# Editing a minibinder against a phycobilisome protein

The target is a phycobilisome protein from Pleurocapsales, or possibly one domain of it.

Target sequence: MITEIDSLIYQAEAEYLAQKDLGIFKSQILYLSERLKIYEQIRDQETEIFQHVINQIVNNFPDEPESKVKRAVKRWMMILRYCSMAMLANDSQYLEQRILEWLPEQIAAQHMQDLEQNLYGYLYKRLKKSLENEQFSVLQPYLEQSKNVLLNPKAALKPA

Starting binder: DDLDVEEIKKEISSLEDEVGLILLRIKIIIRLIIAIKKQEAEEKGKNGEEKGEEMSEVIKLAKKLLKKLIKLYEREVKELKEIEKRKEEERKKQ

Predicted structure:
Amino acid sequence: MITEIDSLIYQAEAEYLAQKDLGIFKSQILYLSERLKIYEQIRDQETEIFQHVINQIVNNFPDEPESKVKRAVKRWMMILRYCSMAMLANDSQYLEQRILEWLPEQIAAQHMQDLEQNLYGYLYKRLKKSLENEQFSVLQPYLEQSKNVLLNPKAALKPA
Amino acid sequence: DDLDVEEIKKEISSLEDEVGLILLRIKIIIRLIIAIKKQEAEEKGKNGEEKGEEMSEVIKLAKKLLKKLIKLYEREVKELKEIEKRKEEERKKQ
Repeated sequence: MITEIDSLIYQAEAEYLAQKDLGIFKSQILYLSERLKIYEQIRDQETEIFQHVINQIVNNFPDEPESKVKRAVKRWMMILRYCSMAMLANDSQYLEQRILEWLPEQIAAQHMQDLEQNLYGYLYKRLKKSLENEQFSVLQPYLEQSKNVLLNPKAALKPA
Repeated sequence: DDLDVEEIKKEISSLEDEVGLILLRIKIIIRLIIAIKKQEAEEKGKNGEEKGEEMSEVIKLAKKLLKKLIKLYEREVKELKEIEKRKEEERKKQ
């Protein structure tokens, strides 16, 4: 979708646009407008989403040190921002590059696997509740890509 | 207190990537508007009457999106400047 609009823009700068191409541009602008709305909702609700996630962690993992919980929350706030931006750009390669920058750090912090797995679950459920079903469906693949690379590195490092 | 999300957000420095990507989208939409307006101007007549109306609609939608993107960009730049201000204040306390 975004790749197609990039291609049409290069074509429009060099050549004449057919009327059929204008219909494609219209569709792509509408798709991007929808994704921008979802992005804005996530950013506007970020505090409420993560405060709810923190409350779930504190209630279910009362023995976890606050510094460890804080580190996990910071990471997943950043990951959610990357997911939201990748969704806005319709570009999973953007997300993959940013996740790969975190992979060595994630491996070094492997002792946090259980905490962050649960954090992801709470975040996922809260996002699904905070967004309409169709909106969540647009974000969902980027969340799952992040989970698979960062919380299940054996599957991510084991390409077929 | 340490787990207050608003305080945790002050420690995040990933806004530079978001600002960059939003700016890229703004540039792409501007290029789209310019390209379509150039073609609209070249097609003055009856031959492009129906196409001219569609071009005008696409430009209108693109301008709406552009305004929203610019608003988002300005918000993100403001947040980045607030983060830089906090970092400068922390350095002065040393």

Every structure and every effect on binding described here is computed, not measured.

## E43P

Binder Glu43, in helix 2, lies against target Tyr16 and hydrogen-bonds to it. What happens when it becomes proline?

Prediction: Modelled affinity holds steady. Pro43 keeps no lasting hold on the target, so the link to Tyr16 appears dispensable. The starting binder remains the working design.

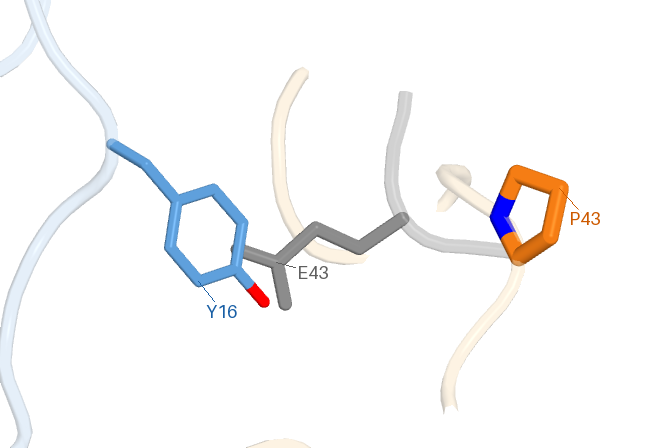
E43P beside target Tyr16, with the old side chain in gray, the new one in orange and the target in blue. Dashes in these pictures mark polar contacts in a single prediction; a bond that most other predictions lack is treated as absent in the text.

## R75K

In helix 3, binder Arg75 forms a salt bridge with target Asp44. How does lysine compare?

Prediction: Computed affinity is about the same, and the edit is set aside. Lys75 makes the same bridge, suggesting that either positive side chain serves.

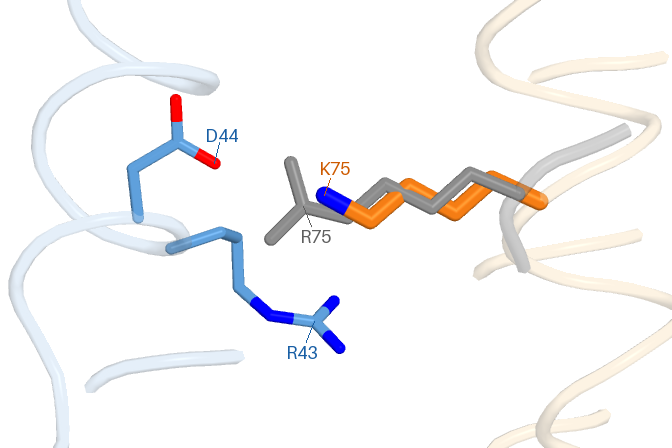
R75K with target Arg43 and Asp44.

## I8L/E18Q/K51E

Binder Ile8 in helix 1 touches target Lys70, Val73, Lys74 and Met77. Glu18 in helix 2 pairs with target Arg43, and Lys51 in helix 3 hydrogen-bonds to target Tyr16 and the Leu17 backbone. What if all three change?

Prediction: Expected affinity hardly moves, and the working design stays. Leu8 loses Met77, Gln18 trades its salt bridge for a hydrogen bond to the target's Arg81 backbone, and Glu51 only grazes target Gln19. The contacts do not explain why these losses cost so little.

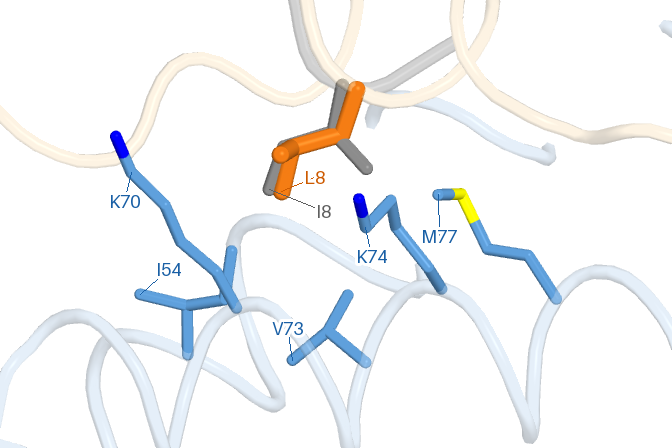
I8L among target Lys70, Val73, Lys74 and Met77.

## E18Q

Besides pairing with target Arg43, binder Glu18 rests on target Met85. What does removing its charge do alone?

Prediction: There is no clear shift in predicted affinity, so the mutant is not kept. Gln18 stays on Met85 and hydrogen-bonds to target Tyr39, Arg43 and the Arg81 backbone, which may compensate for the salt bridge.

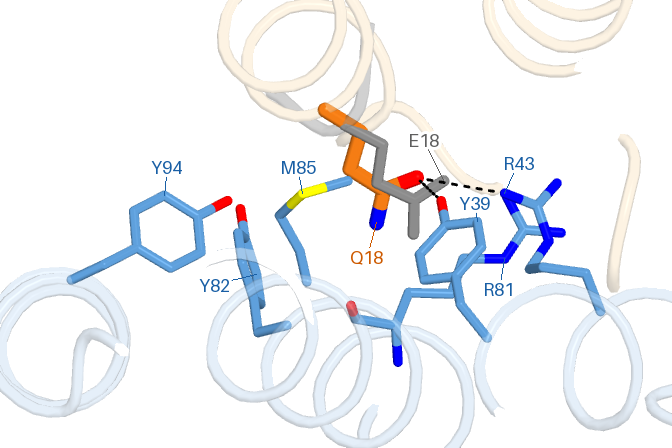
E18Q with target Tyr39, Arg43, Arg81 and Met85.

## E18Q/V58I

Binder Val58, in helix 3, leans on target Lys26. What if it grows to isoleucine alongside E18Q?

Prediction: Modelled affinity increases, and both edits enter the working design. Gln18 bonds as before, while Ile58 reaches target Leu22 as well as Lys26. Since E18Q alone makes little difference, the likely source is isoleucine's extra carbon covering more hydrophobic surface, though the edits could cooperate.

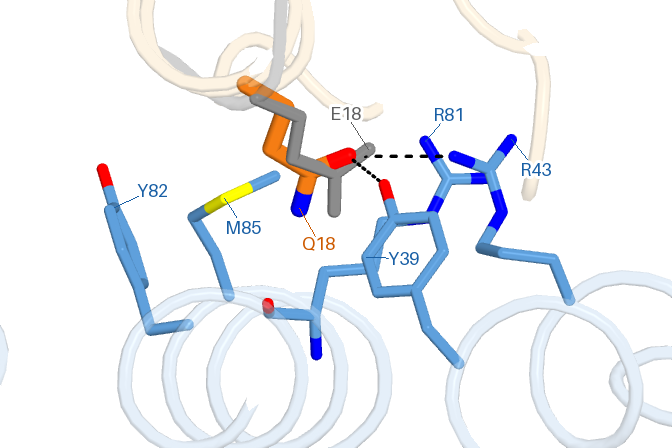
E18Q amid target Tyr39, Arg43, Arg81, Tyr82 and Met85.

## E76Y

Binder Glu76, in helix 3, hydrogen-bonds to target Tyr39 and forms a salt bridge with target Arg43. What does tyrosine do here?

Prediction: The edit increases computed affinity and is carried forward. Tyr76 gives up the bridge but keeps the hydrogen bond and settles against Tyr39. Elsewhere, binder Ser14 gains a hydrogen bond to target Arg81. Packing between the tyrosines may help in this setting.

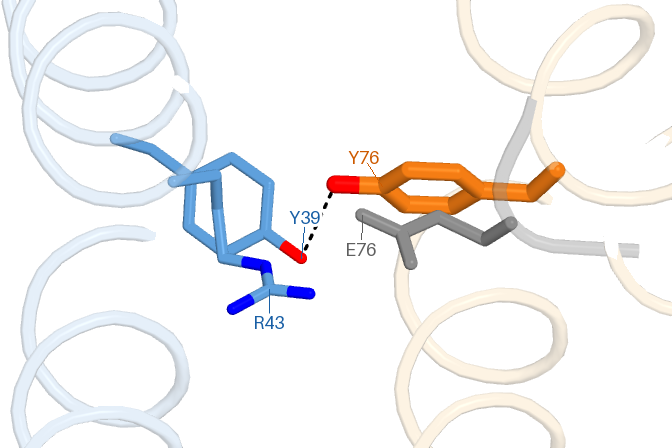
E76Y next to target Tyr39 and Arg43.

## D1S/I28K/E54L

Asp1, at the binder's tip, brushes target Glu66. Ile28 in helix 2 touches target Ile9, and Glu54 in helix 3 contacts target Leu22 and hydrogen-bonds to Gln19. How do serine, lysine and leucine fare in their places?

Prediction: Expected affinity decreases, and the mutant is dropped. Ser1 makes little contact, Lys28 leaves Ile9 for a salt bridge with target Asp6, and Leu54 keeps Leu22 but loses the Gln19 bond. A charge at a hydrophobic site or the missing hydrogen bond could be responsible, but the edits are not separated.

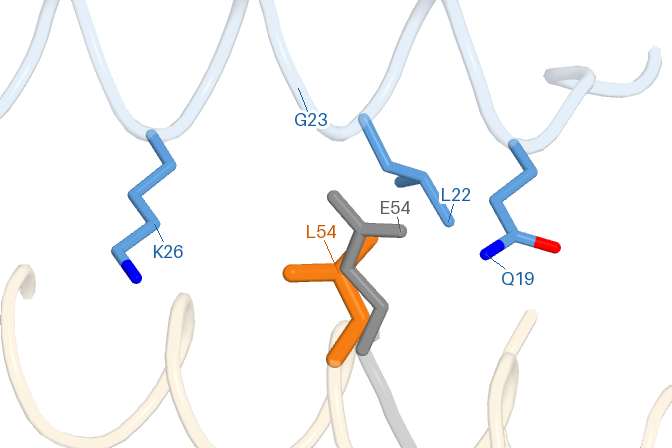
E54L with target Gln19, Leu22, Gly23 and Lys26.

## D1R/S14Y/L65V

Binder Asp1 lies near target Glu66. Ser14 in helix 2 hydrogen-bonds to target Arg81 and touches Tyr82, while Leu65 in helix 3 covers target Leu32 and Ser33. What follows from arginine, tyrosine and valine here?

Prediction: Modelled affinity decreases sharply, so none is kept. Arg1 pairs with Glu66, and Val65 retains its neighbors and adds target Leu36. Tyr14 turns to target Arg43, and binder Asp17 loses its hold on Tyr82. A bulky ring may disturb this patch, although no single edit can be blamed.

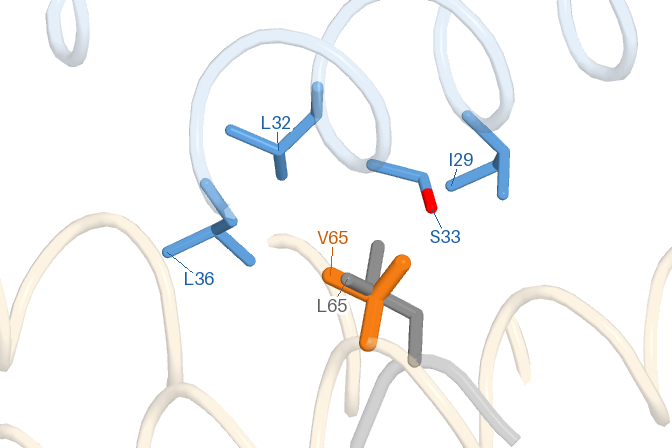
L65V facing target Ile29, Leu32, Ser33 and Leu36.

## L61A

Binder Leu61, in helix 3, sits against target Lys26 and Leu30. What happens with alanine?

Prediction: A large decrease in computed affinity follows, and leucine stays. Ala61 reaches neither partner and merely skims target Ile29. This edit alone accounts for the loss, probably because a methyl group cannot fill the space between the helices.

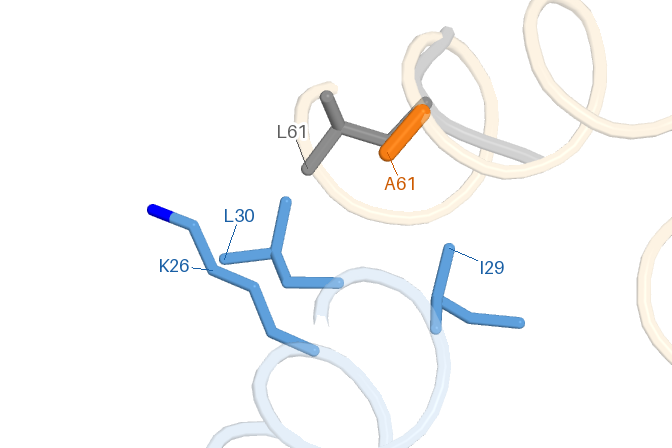
L61A opposite target Lys26, Ile29 and Leu30.

## R25L/E50K/Y76E

Binder Arg25, in helix 2, touches target Leu32 and Ala89 and hydrogen-bonds to the latter's backbone. In helix 3, Glu50 has no stable target partner, and Tyr76 rests on target Tyr39. What if they become leucine, lysine and the original glutamate?

Prediction: Expected affinity increases, making this the working design. Leu25 nestles among target Ile2, Leu32 and Leu88, Lys50 finds no stable partner, and Glu76 recovers its bridge to target Arg43. Binder Arg31 also pairs with target Asp6. Leucine plausibly suits those nonpolar neighbors better than arginine, but its share is not isolated. Tyr76 is evidently not essential.

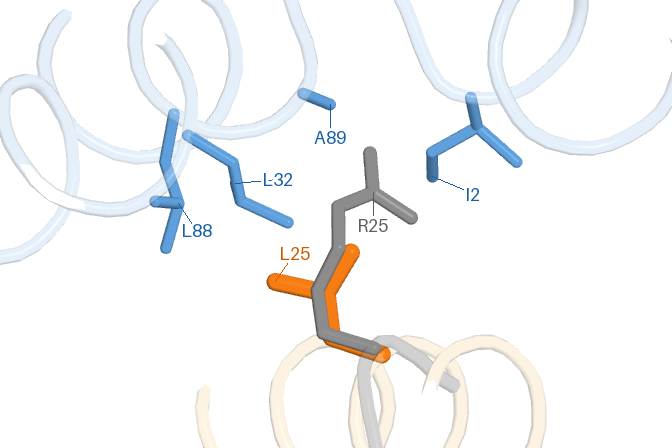
R25L among target Ile2, Leu32, Leu88 and Ala89.

## L24E/I28M

In binder helix 2, Leu24 grazes target Ile2, and Ile28 contacts target Ile2 and Ile5. What do glutamate and methionine bring?

Prediction: Computed affinity stays level, and neither edit is adopted. Glu24 has no persistent contact, while Met28 keeps both isoleucines. Position 24 seems peripheral, and methionine probably supplies similar hydrophobic cover.

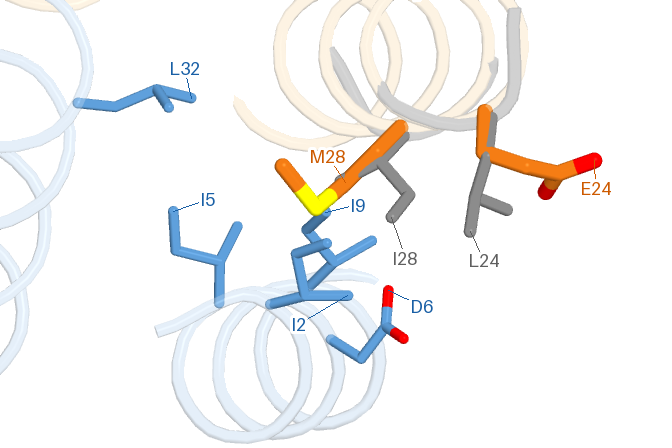
I28M and L24E near target Ile2, Ile5, Asp6 and Ile9.

## S13A/S14V/L24E

Binder Ser13, in the loop before helix 2, just reaches target Tyr82. Binder Ser14 touches that ring and hydrogen-bonds to target Arg81. What if both turn nonpolar, together with L24E?

Prediction: The mutant roughly matches the working design in modelled affinity and does not replace it. Ala13 remains marginal, Glu24 meets target Met1, and Val14 lies against target Met78, Arg81 and Tyr82. This compact packing may offset the lost hydrogen bond.

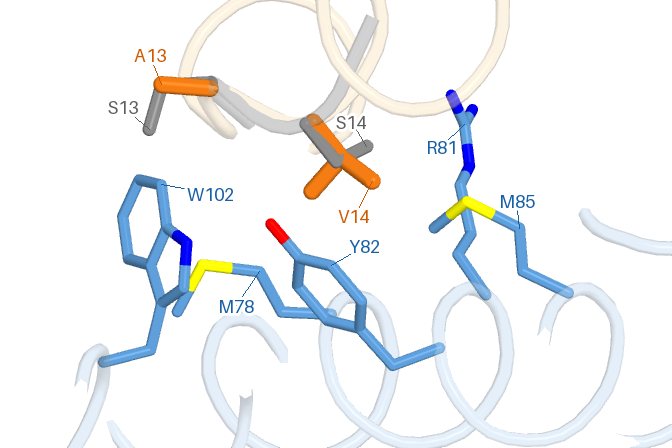
S14V and S13A with target Met78, Arg81 and Tyr82.

## I28M/L72V

Binder Ile28 rests on target Ile2 and Ile5, and Leu72 in helix 3 on target Tyr39. How do methionine and valine compare?

Prediction: Little changes in expected affinity, and the mutant is set aside. Both residues keep their partners, with Met28 adding target Asp6 and Val72 adding target Leu36 and Glu40. Nonpolar contact with acidic residues may offer little.

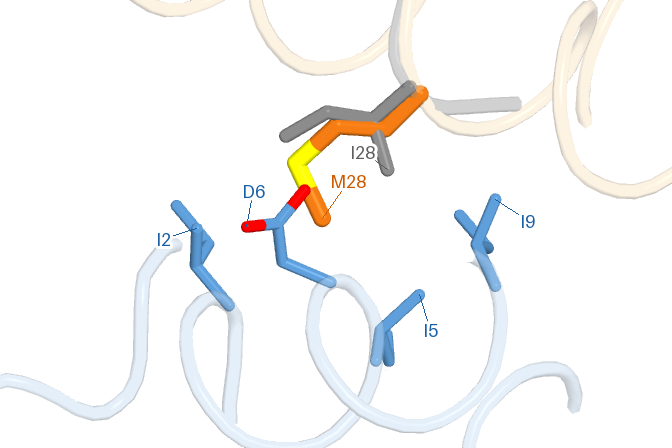
I28M beside target Ile2, Ile5, Asp6 and Ile9.

## G20A/K68N

Binder Gly20, in helix 2, has no regular target contact, and Lys68 in helix 3 only skims target Leu36 and Glu40. What comes of alanine and asparagine?

Prediction: Modelled affinity is essentially unchanged, and the working design stands. Neither new residue engages the target further, so both positions probably lie at the fringe.

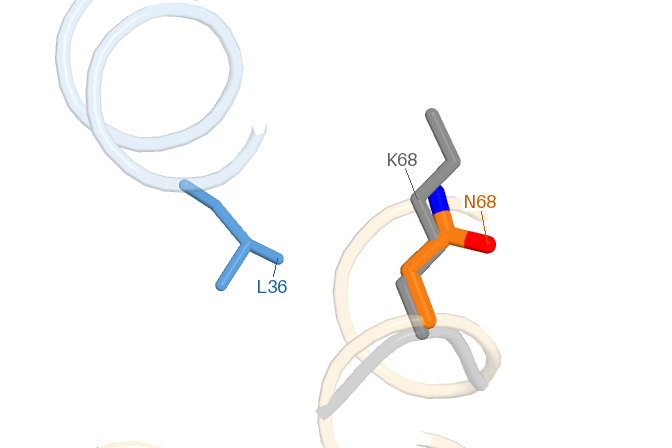
K68N near target Leu36.

## S14V/L32G/L69M

Binder Ser14 bonds to target Arg81. The binder's own Leu32, in helix 2, touches target Ile9 and Ile29, and Leu69 in helix 3 meets target Leu36. What is the effect of valine, glycine and methionine?

Prediction: Computed affinity comes out about even, and the edits are left behind. Val14 again covers target Met78, Arg81 and Tyr82, Met69 keeps Leu36, and Gly32 makes only faint contact. Gains elsewhere might mask a cost of removing leucine.

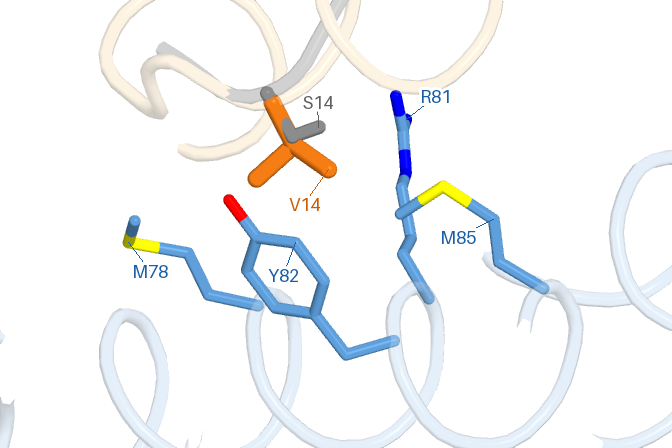
S14V against target Met78, Arg81, Tyr82 and Met85.

## K9L

Binder Lys9, in helix 1, bridges to target Glu46, hydrogen-bonds to Thr47 and touches Met77. What happens with leucine?

Prediction: No appreciable difference emerges in expected affinity, so lysine stays. Leu9 loses the polar bonds but still lies against Glu46 and Met77, suggesting that packing is enough here.

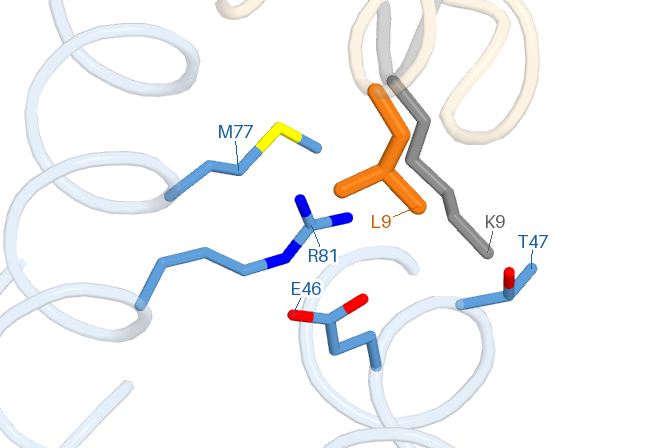
K9L with target Glu46, Thr47, Met77 and Arg81.

## What this target wants

The best design carries E18Q/R25L/E50K/V58I. Its predicted affinity is far higher than the starting binder's, and its interface is modelled with confidence.

Final binder: DDLDVEEIKKEISSLEDQVGLILLLIKIIIRLIIAIKKQEAEEKGKNGEKKGEEMSEIIKLAKKLLKKLIKLYEREVKELKEIEKRKEEERKKQ

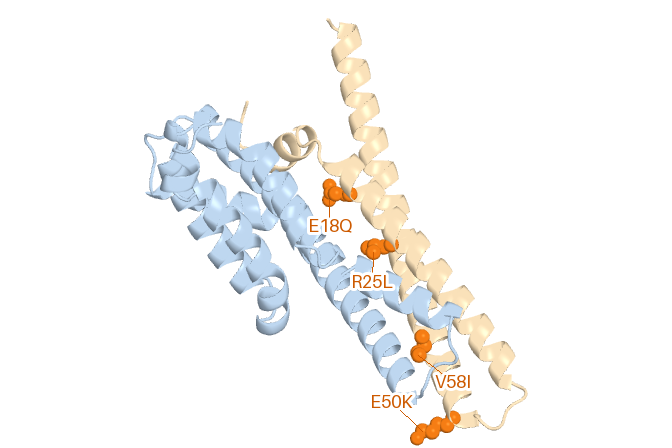
The final complex, with the target in pale blue, the binder in pale orange and side chains that differ from the start as orange spheres.

The predictions favor hydrophobic side chains large enough to reach the target's nonpolar patches. The clearest case is binder Leu61 against target Lys26 and Leu30, followed by binder Ile58 against target Leu22. Binder Leu25, among target Ile2, Leu32 and Leu88, fits the pattern, though its evidence comes from a combined mutant. Binder Leu3, Val5 and Ile12 extend the modelled packing but are untested.

Other binder positions allow more choice. The predictions accept isoleucine or methionine at 28, serine or valine at 14, glutamate or glutamine at 18, arginine or lysine at 75, and lysine or leucine at 9. At 76, tyrosine is favored as a single edit, yet the best design has glutamate, and both hydrogen-bond to target Tyr39. Individual salt bridges often appear replaceable.

Above all, the predictions argue against trimming binder Leu61 to alanine. They also disfavor D1S/I28K/E54L and, strongly, D1R/S14Y/L65V, in which a charge at 28 and a bulky ring at 14 are plausible but unproven causes.